The starting design is a 65-residue, three-helix minibinder that rests against its target, a BFN domain-containing protein, mainly through its first and third helices. All structures and binding outcomes here are computed, and none comes from an experiment.

Target sequence: MSLRQMSIQGLHRCRKACKTALILDSSAGWKLWIALTREEAHRIASELQIESNRPACRCHANSLYALIEGLLSPGGIGITSVILDASGGDMVVATVKMQTGALDTAATCHTADALALAIRLRVPVFATETLAKLVEAKDAGRRQDPLPADAETASWLDKIKPADFAQ

Starting binder sequence: GPKEVYKEILEEAESAYITADLLGESEEEIEKIVNKKLNEKFKEYGMKKKVQKTMRRFIYRYLRQ

Predicted starting complex, target first:
């Protein structure tokens, strides 16, 4: 069965839990939400580096991910992908796929750290079919989720015409 | 439609806001970063100036809750 390619959408707040999540988009339109601790969110933010007029921040330059990146090439190691899978229950687990010379290897990794590495190294992220089916079922039930807008904003959006987007 | 465009722009603005905030940027710097993202999206969609102004206001109200 085929893997589903994912792209990293970005960081979002879960208002109810006062927590941050990383959202990944699938090519099929469903979304995967990875809940993050404060420390994990900071590490992810450091790798996302939503552009600025500044060079890479101290957190980005001095992180463990920077050290790992610096070891890959001299070590002859290539990280090739990150695979997200469902664990027993509803946990998301990550496997980092690597190539050392002709040898293909894999290691399990905390999901946030695997994703931080994927962002930094620009390697593809995939979901297994098992995880995709589980998330698709949940996402289909959420298609009626409300617009993230207060009543005034929602009312205003109802008044906008398609012509308002043309100059 | 307008709701889908709003959601897309809000999602990208929120990610920019949270990322900058987590990295310790001042509110002034966060606004520069978010406004740059917003202006890029407004141009992408050919959004009229009055619509841009109102959408920017509502997006910031959401982000600052």
């Amino acid at each position: 069965m085929s893997l589903r390619q994912m792209s990293i959408q970005g960081l979002h707040r879960c208002r109810k839990a006062c927590k941050t999540a990383l959202i990944l988009d699938s090519s099929a339109g469903w979304k995967l939400w990875i809940a993050l601790t404060r420390e994990e969110a900071h590490r992810i933010a450091s790798e996302l580096q939503i552009e600025s007029n500044r060079p890479a921040c101290r957190c980005h330059a001095n992180s463990l991910y920077a050290l790992i990146e610096g070891l890959l090439s001299p070590g002859g190691i290539g990280i090739t992908s990150v695979i997200l899978d469902a664990s027993g229950g509803d946990m998301v687990v990550a496997t980092v796929k690597m190539q050392t010379g002709a040898l293909d290897t894999a290691a399990t990794c905390h999901t946030a750290d695997a994703l931080a590495l994927a962002i930094r190294l620009r390697v593809p992220v995939f979901a297994t079919e098992t995880l995709a089916k589980l998330v698709e079922a949940k996402d289909a039930g959420r298609r009626q989720d409300p617009l993230p807008a207060d009543a005034e904003t929602a009312s205003w959006l109802d008044k906008i015409k398609p012509a308002d987007f043309a100059q | 439609g307008p709701k889908e465009v709003y959601k897309e722009i809000l999602e990208e603005a929120e990610s920019a806001y949270i990322t900058a905030d987590l990295l310790g940027e001042s509110e002034e710097e966060i606004e520069k970063i978010v406004n740059k993202k917003l202006n890029e999206k407004f141009k992408e969609y050919g959004m009229k100036k009055k619509v841009q102004k109102t959408m920017r206001r509502f997006i910031y109200r959401y982000l600052r809750q």

Binder helix 1 runs from the target's C-terminal region, where binder Tyr6 lies against target Pro148 and Leu157, past the strand bearing target His12, to the helix bearing target Ala45. Binder helix 3 covers target Trp156, and the loop before it follows the target's tail. Each round makes substitutions in the binder, working from the best design so far.

Round 1 changes Glu11 to Tyr and Arg57 to Trp, and predicted affinity is about the same. Tyr11 keeps the contact with target His12 but gives up a salt bridge to target Lys31, while Trp57 finds no lasting partner. Neither is kept.

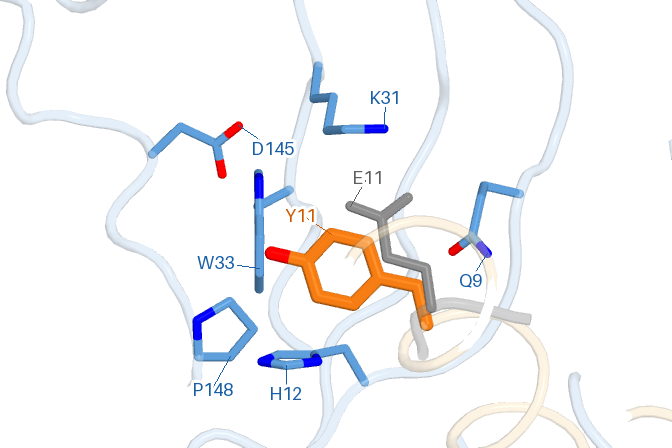
Glu11 to Tyr, with the old side chain in gray, the new one in orange, and target residues including His12 and Lys31 in blue. Each close-up shows one of several predicted models, with close polar atoms joined by dashes; the description keeps to bonds found in a majority of the models.

Round 2 changes Gly46 to Tyr, with no expected change in affinity. The loop glycine makes a backbone hydrogen bond to target Ala166, whereas tyrosine only grazes the tail. Glycine stays.

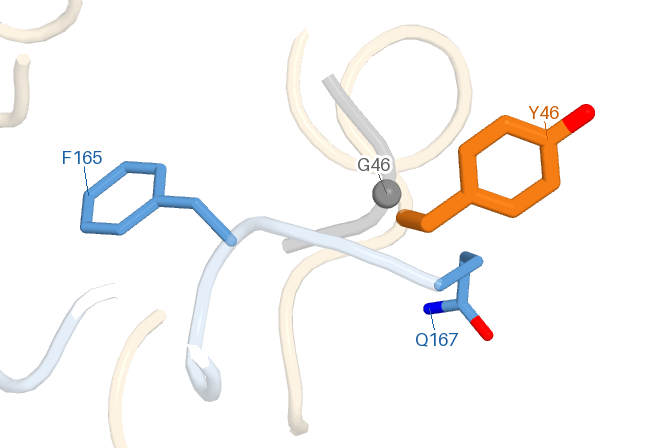
Gly46 to Tyr, beside target Phe165 and Gln167.

Round 3 changes Lys48 to Phe, which is expected to enhance affinity. The lysine touches only target Asp164. Phenylalanine lies along the target's tail from Asp164 to Gln167, and the binder loop's backbone hydrogen bonds shift to target Phe165 and Gln167. The ring probably gives the tail a broader surface to settle on. Phe48 is carried forward.

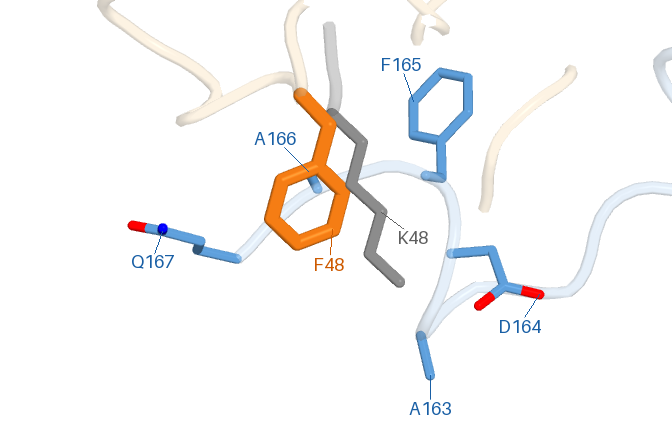
Lys48 to Phe, with target residues Ala163 to Gln167.

Round 4 changes Leu22 to Glu, Phe58 to Ile and Leu63 to Met, and the design is predicted to bind more weakly. Glu22 gains a salt bridge to target Arg13 but puts a charge against nonpolar target Ala41 and Ala45, which may be costly. Ile58 loses contact with target Glu152, and position 63 remains off the interface. The causes cannot be separated, and all three are dropped.

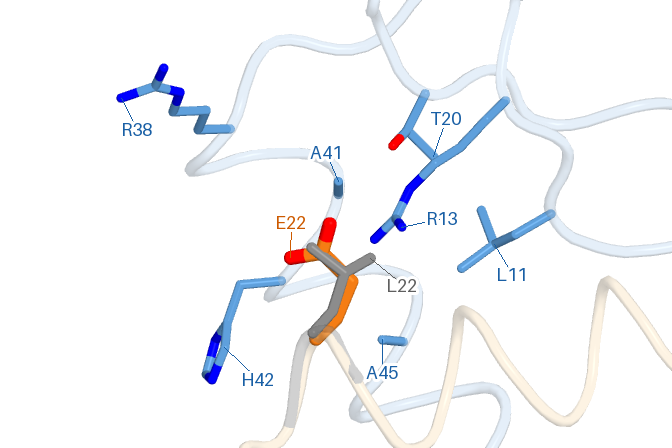
Leu22 to Glu, near target Arg13, Ala41 and Ala45.

Round 5 combines Glu14 to Asn, Phe48 to Tyr and Thr54 to Ser, which together are expected to reduce affinity. Asn14 still hydrogen bonds to target His12 but no longer packs against it. Tyr48 and Ser54 keep their predecessors' partners, so the contacts explain little. The set is discarded.

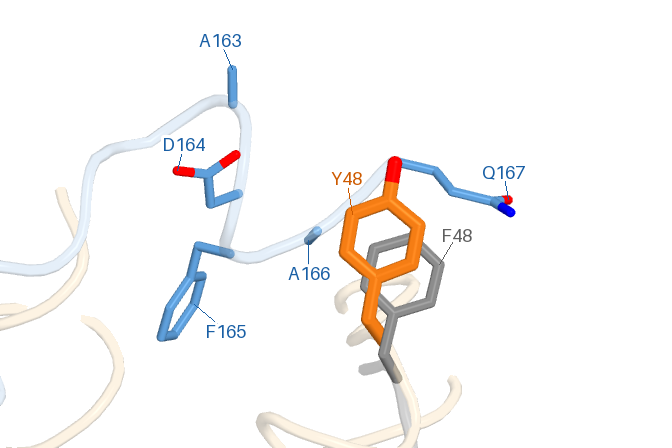
Phe48 to Tyr, with target residues Ala163 to Gln167.

Round 6 changes Leu23 to Asp, Val51 to Ala and Thr54 to Asn, and the result is predicted to bind far more weakly. Asp23 hydrogen bonds to target Gln49 but leaves target His42, Ala45 and Ser46. Ala51 falls short of target Trp156 and Ile160, although Asn54 still meets Trp156. Binder Tyr6 also loses its hold on target Leu147 and Pro148. Lost nonpolar packing at both ends of the interface is a likely cause, and none of the substitutions is kept.

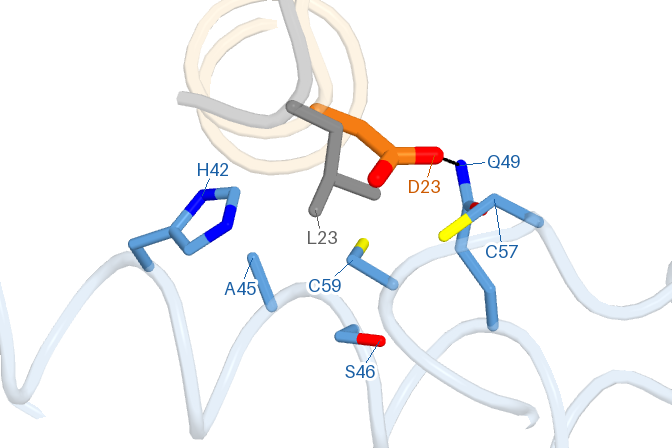
Leu23 to Asp, among target His42, Ala45, Ser46 and Gln49.

Round 7 changes Lys36 to Arg, leaving predicted affinity essentially unchanged. Neither side chain makes a persistent target contact from this spot on helix 2, and lysine stays.

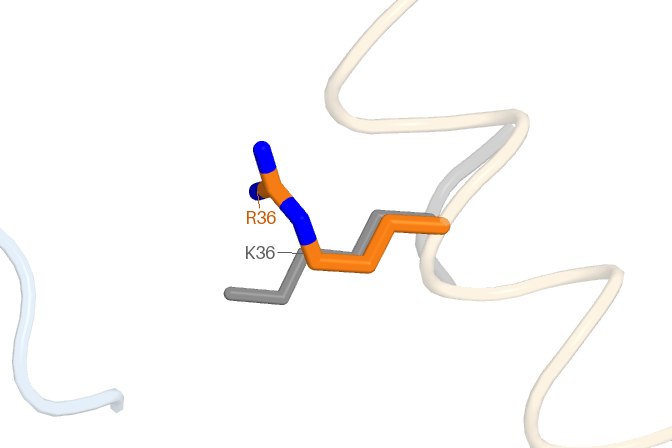
Lys36 to Arg, with no target residue near enough to draw.

Round 8 changes Glu12 to Lys and Leu22 to Gln, and the design is expected to bind about as tightly. Position 12 only brushes target Gln9 with either charge. Gln22 still lies against target Ala41 and Ala45 and adds a hydrogen bond to the backbone of target His42, so a neutral polar group seems tolerable there. Neither is adopted.

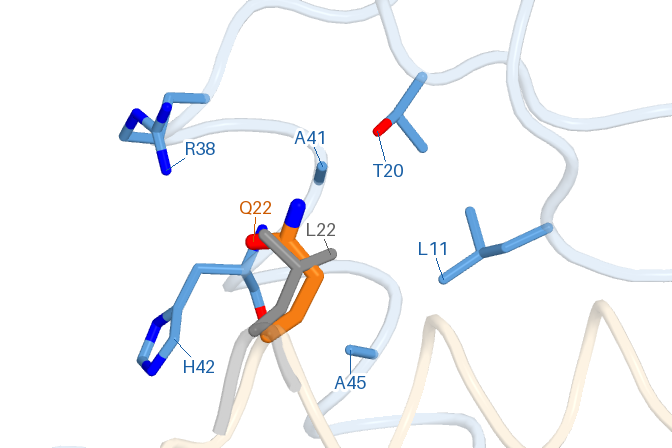
Leu22 to Gln, near target Ala41, His42 and Ala45.

Round 9 pairs Tyr6 to Met with Tyr62 to Val and is expected to reduce affinity. Both tyrosines touch target Pro148, and Tyr6 hydrogen bonds to its backbone. Met6 shifts toward target Trp156 and Ile160, while Val62 hardly reaches the target. Uncovering the proline, a good partner for aromatic rings, plausibly explains the loss. Both tyrosines stay.

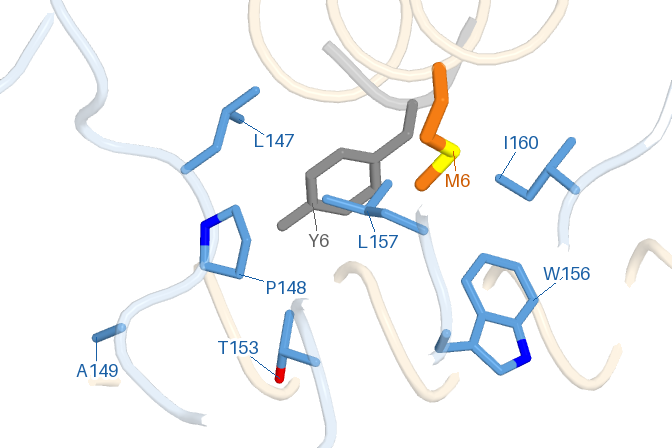
Tyr6 to Met, with target Pro148, Trp156, Leu157 and Ile160.

Round 10 changes Glu11 to Tyr, Glu14 to Ser and Lys36 to Arg, and the design is predicted to bind more tightly. Where Glu11 meets only target His12, Tyr11 also reaches target Gln9, Ile23, Lys31, Trp33 and Pro146, and hydrogen bonds to target Asp145. Ser14 keeps the hydrogen bond to target His12, binder Tyr62 gains one, and Arg36 has no steady partner. Tyr11 brings no predicted gain in round 1, nor Arg36 in round 7. The smaller Ser14 may let the ring settle, but no variant isolates that effect. All three are carried forward.

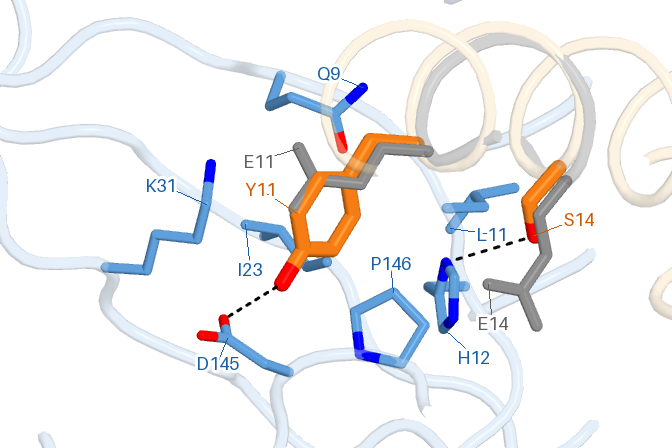
Glu11 to Tyr and Glu14 to Ser, near target His12, Ile23, Lys31 and Asp145.

Round 11 combines Tyr11 to Leu, Glu12 to Gln and Ile33 to Asn, a set expected to reduce affinity. Leu11 retains only target His12 and Lys31 and cannot make the hydrogen bond to target Asp145. Gln12 and Asn33 merely skim the target, so losing the tyrosine is the likeliest cause, though Asn33 could also unsettle helix 2. None is kept.

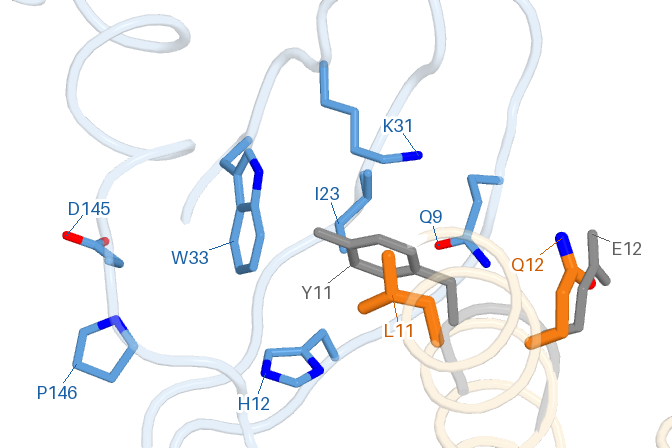
Tyr11 to Leu and Glu12 to Gln, near target Gln9, His12, Lys31 and Trp33.

Round 12 changes Tyr6 to Gly, Glu12 to Arg and Glu29 to Gly, and this variant is predicted to bind far more weakly. Gly6 gives up the tyrosine's packing against target Pro148, Thr153 and Leu157, and Gly29 loses a faint contact with target Arg54. Arg12 gains a hydrogen bond to the backbone of target Gln9. The missing ring and glycine's tendency to destabilize helices may both contribute. The variant is set aside.

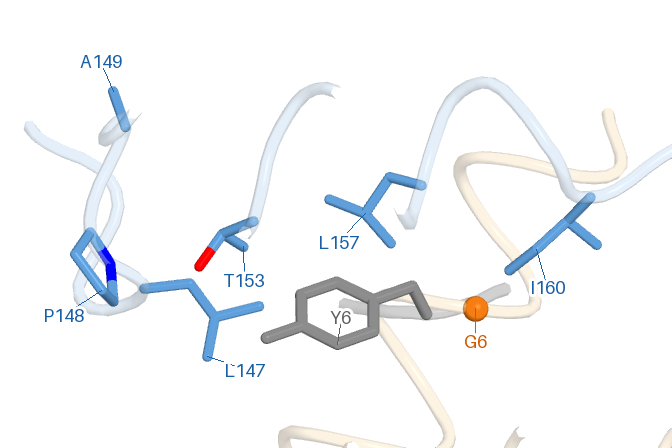
Tyr6 to Gly, with target Pro148, Thr153 and Leu157.

Round 13 pairs Ala16 to Ile with Ile18 to Val and is expected to enhance affinity. Ile16 reaches target Ile50, which alanine does not, while Val18 keeps the contacts with target Leu11, His12 and Arg13. Binder Tyr6 also regains its hydrogen bond to target Pro148, lost in round 10. The new hydrophobic contact is a plausible reason, though neither substitution is tested alone. Both are carried forward.

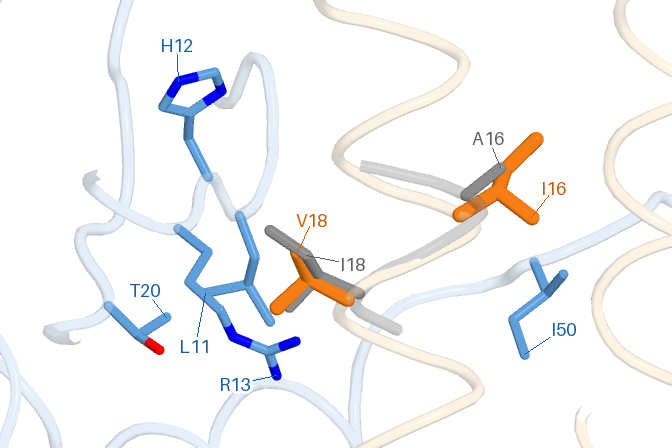
Ala16 to Ile and Ile18 to Val, with target Leu11, His12, Arg13 and Ile50.

Round 14 changes Arg61 to Lys, and predicted affinity holds level. Lysine keeps the salt bridges to target Asp150 and Glu152, so either cation appears to serve. Arginine stays.

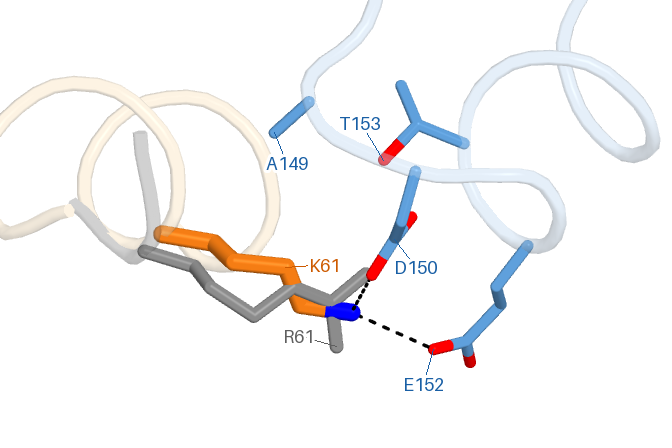
Arg61 to Lys, beside target Asp150 and Glu152.

Round 15 changes Val51 to Leu, with little expected effect on affinity. Leucine adds target Ile160 to the contacts with Trp156 and Phe165, but binder Phe48 loses its backbone hydrogen bond to target Phe165. The two effects may cancel, and valine stays.

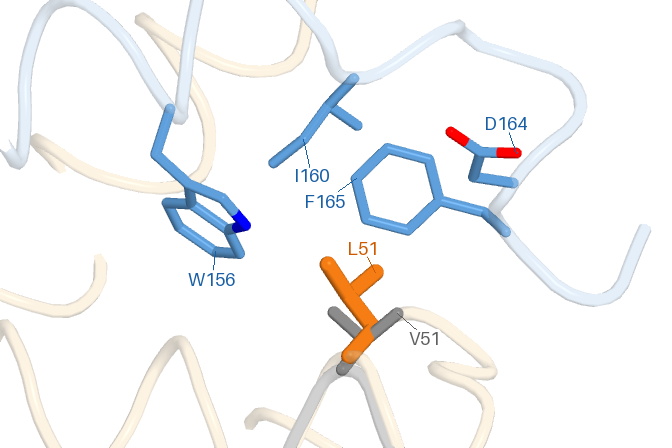
Val51 to Leu, among target Trp156, Ile160 and Phe165.

Round 16 changes Glu4 to Lys, Phe48 to Ile and Arg61 to His, and the design is predicted to bind about as tightly. Position 4 remains off the interface, Ile48 only grazes the target's tail, and His61 trades the salt bridges for a hydrogen bond to target Asp150. The contacts do not explain why these losses cost so little. The best design so far stands.

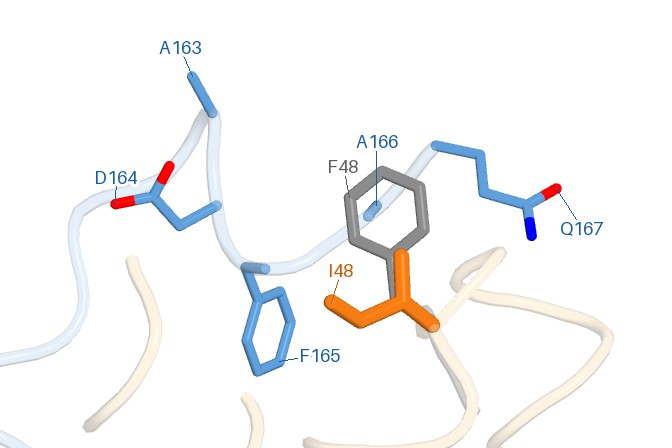
Phe48 to Ile, with target residues Ala163 to Gln167.

Round 17 changes Phe58 to Asn, and expected affinity is similar. Asn58 keeps target Thr153 but loses target Glu152 and Trp156. New contacts from binder Met55 and Arg61 may compensate. Phenylalanine stays.

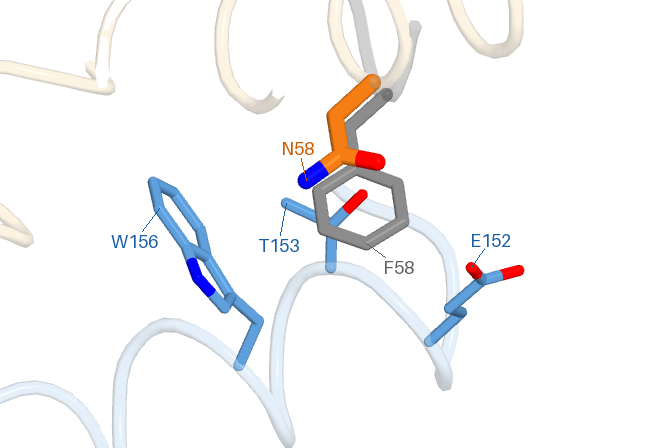
Phe58 to Asn, near target Glu152, Thr153 and Trp156.

The best design overall comes from round 13 and is predicted to bind far more tightly than the start, with a confidently modelled interface. It carries Glu11 to Tyr, Glu14 to Ser, Ala16 to Ile, Ile18 to Val, Lys36 to Arg and Lys48 to Phe.

Final binder sequence: GPKEVYKEILYEASSIYVTADLLGESEEEIEKIVNRKLNEKFKEYGMFKKVQKTMRRFIYRYLRQ

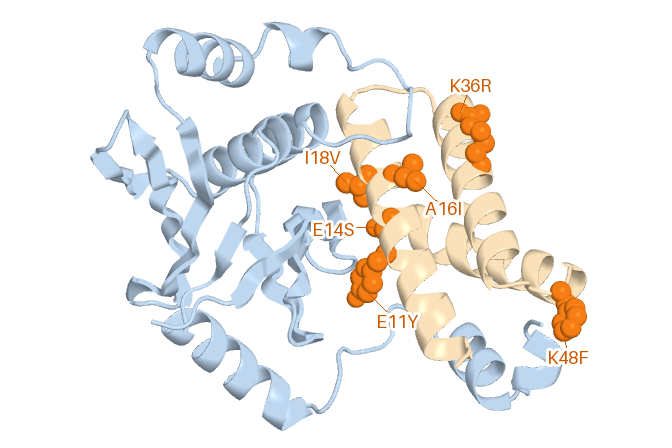
The final complex, with the target in pale blue, the binder in pale orange and the side chains that differ from the start as orange spheres.

The predictions favor a binder anchored by aromatic side chains: tyrosines at positions 6 and 62 around target Pro148, tyrosine at 11 against target His12, Ile23 and Trp33, and phenylalanine at 48 along the tail. Only Phe48 shows a gain on its own, and isoleucine is tolerated there in one combination. Tyr11 is favored in a design with a small hydrogen-bonding residue at 14. Nonpolar side chains suit binder position 16 against target Ile50, position 23 against target Ala45, and position 51 against target Trp156 and Phe165. Binder positions 46, 58 and 61 appear more forgiving.

The changes to avoid, each inferred from combined substitutions, are negative charge at binder positions 22 and 23, alanine at 51, glycine within the helices, and removal of the tyrosines at 6, 11 and 62.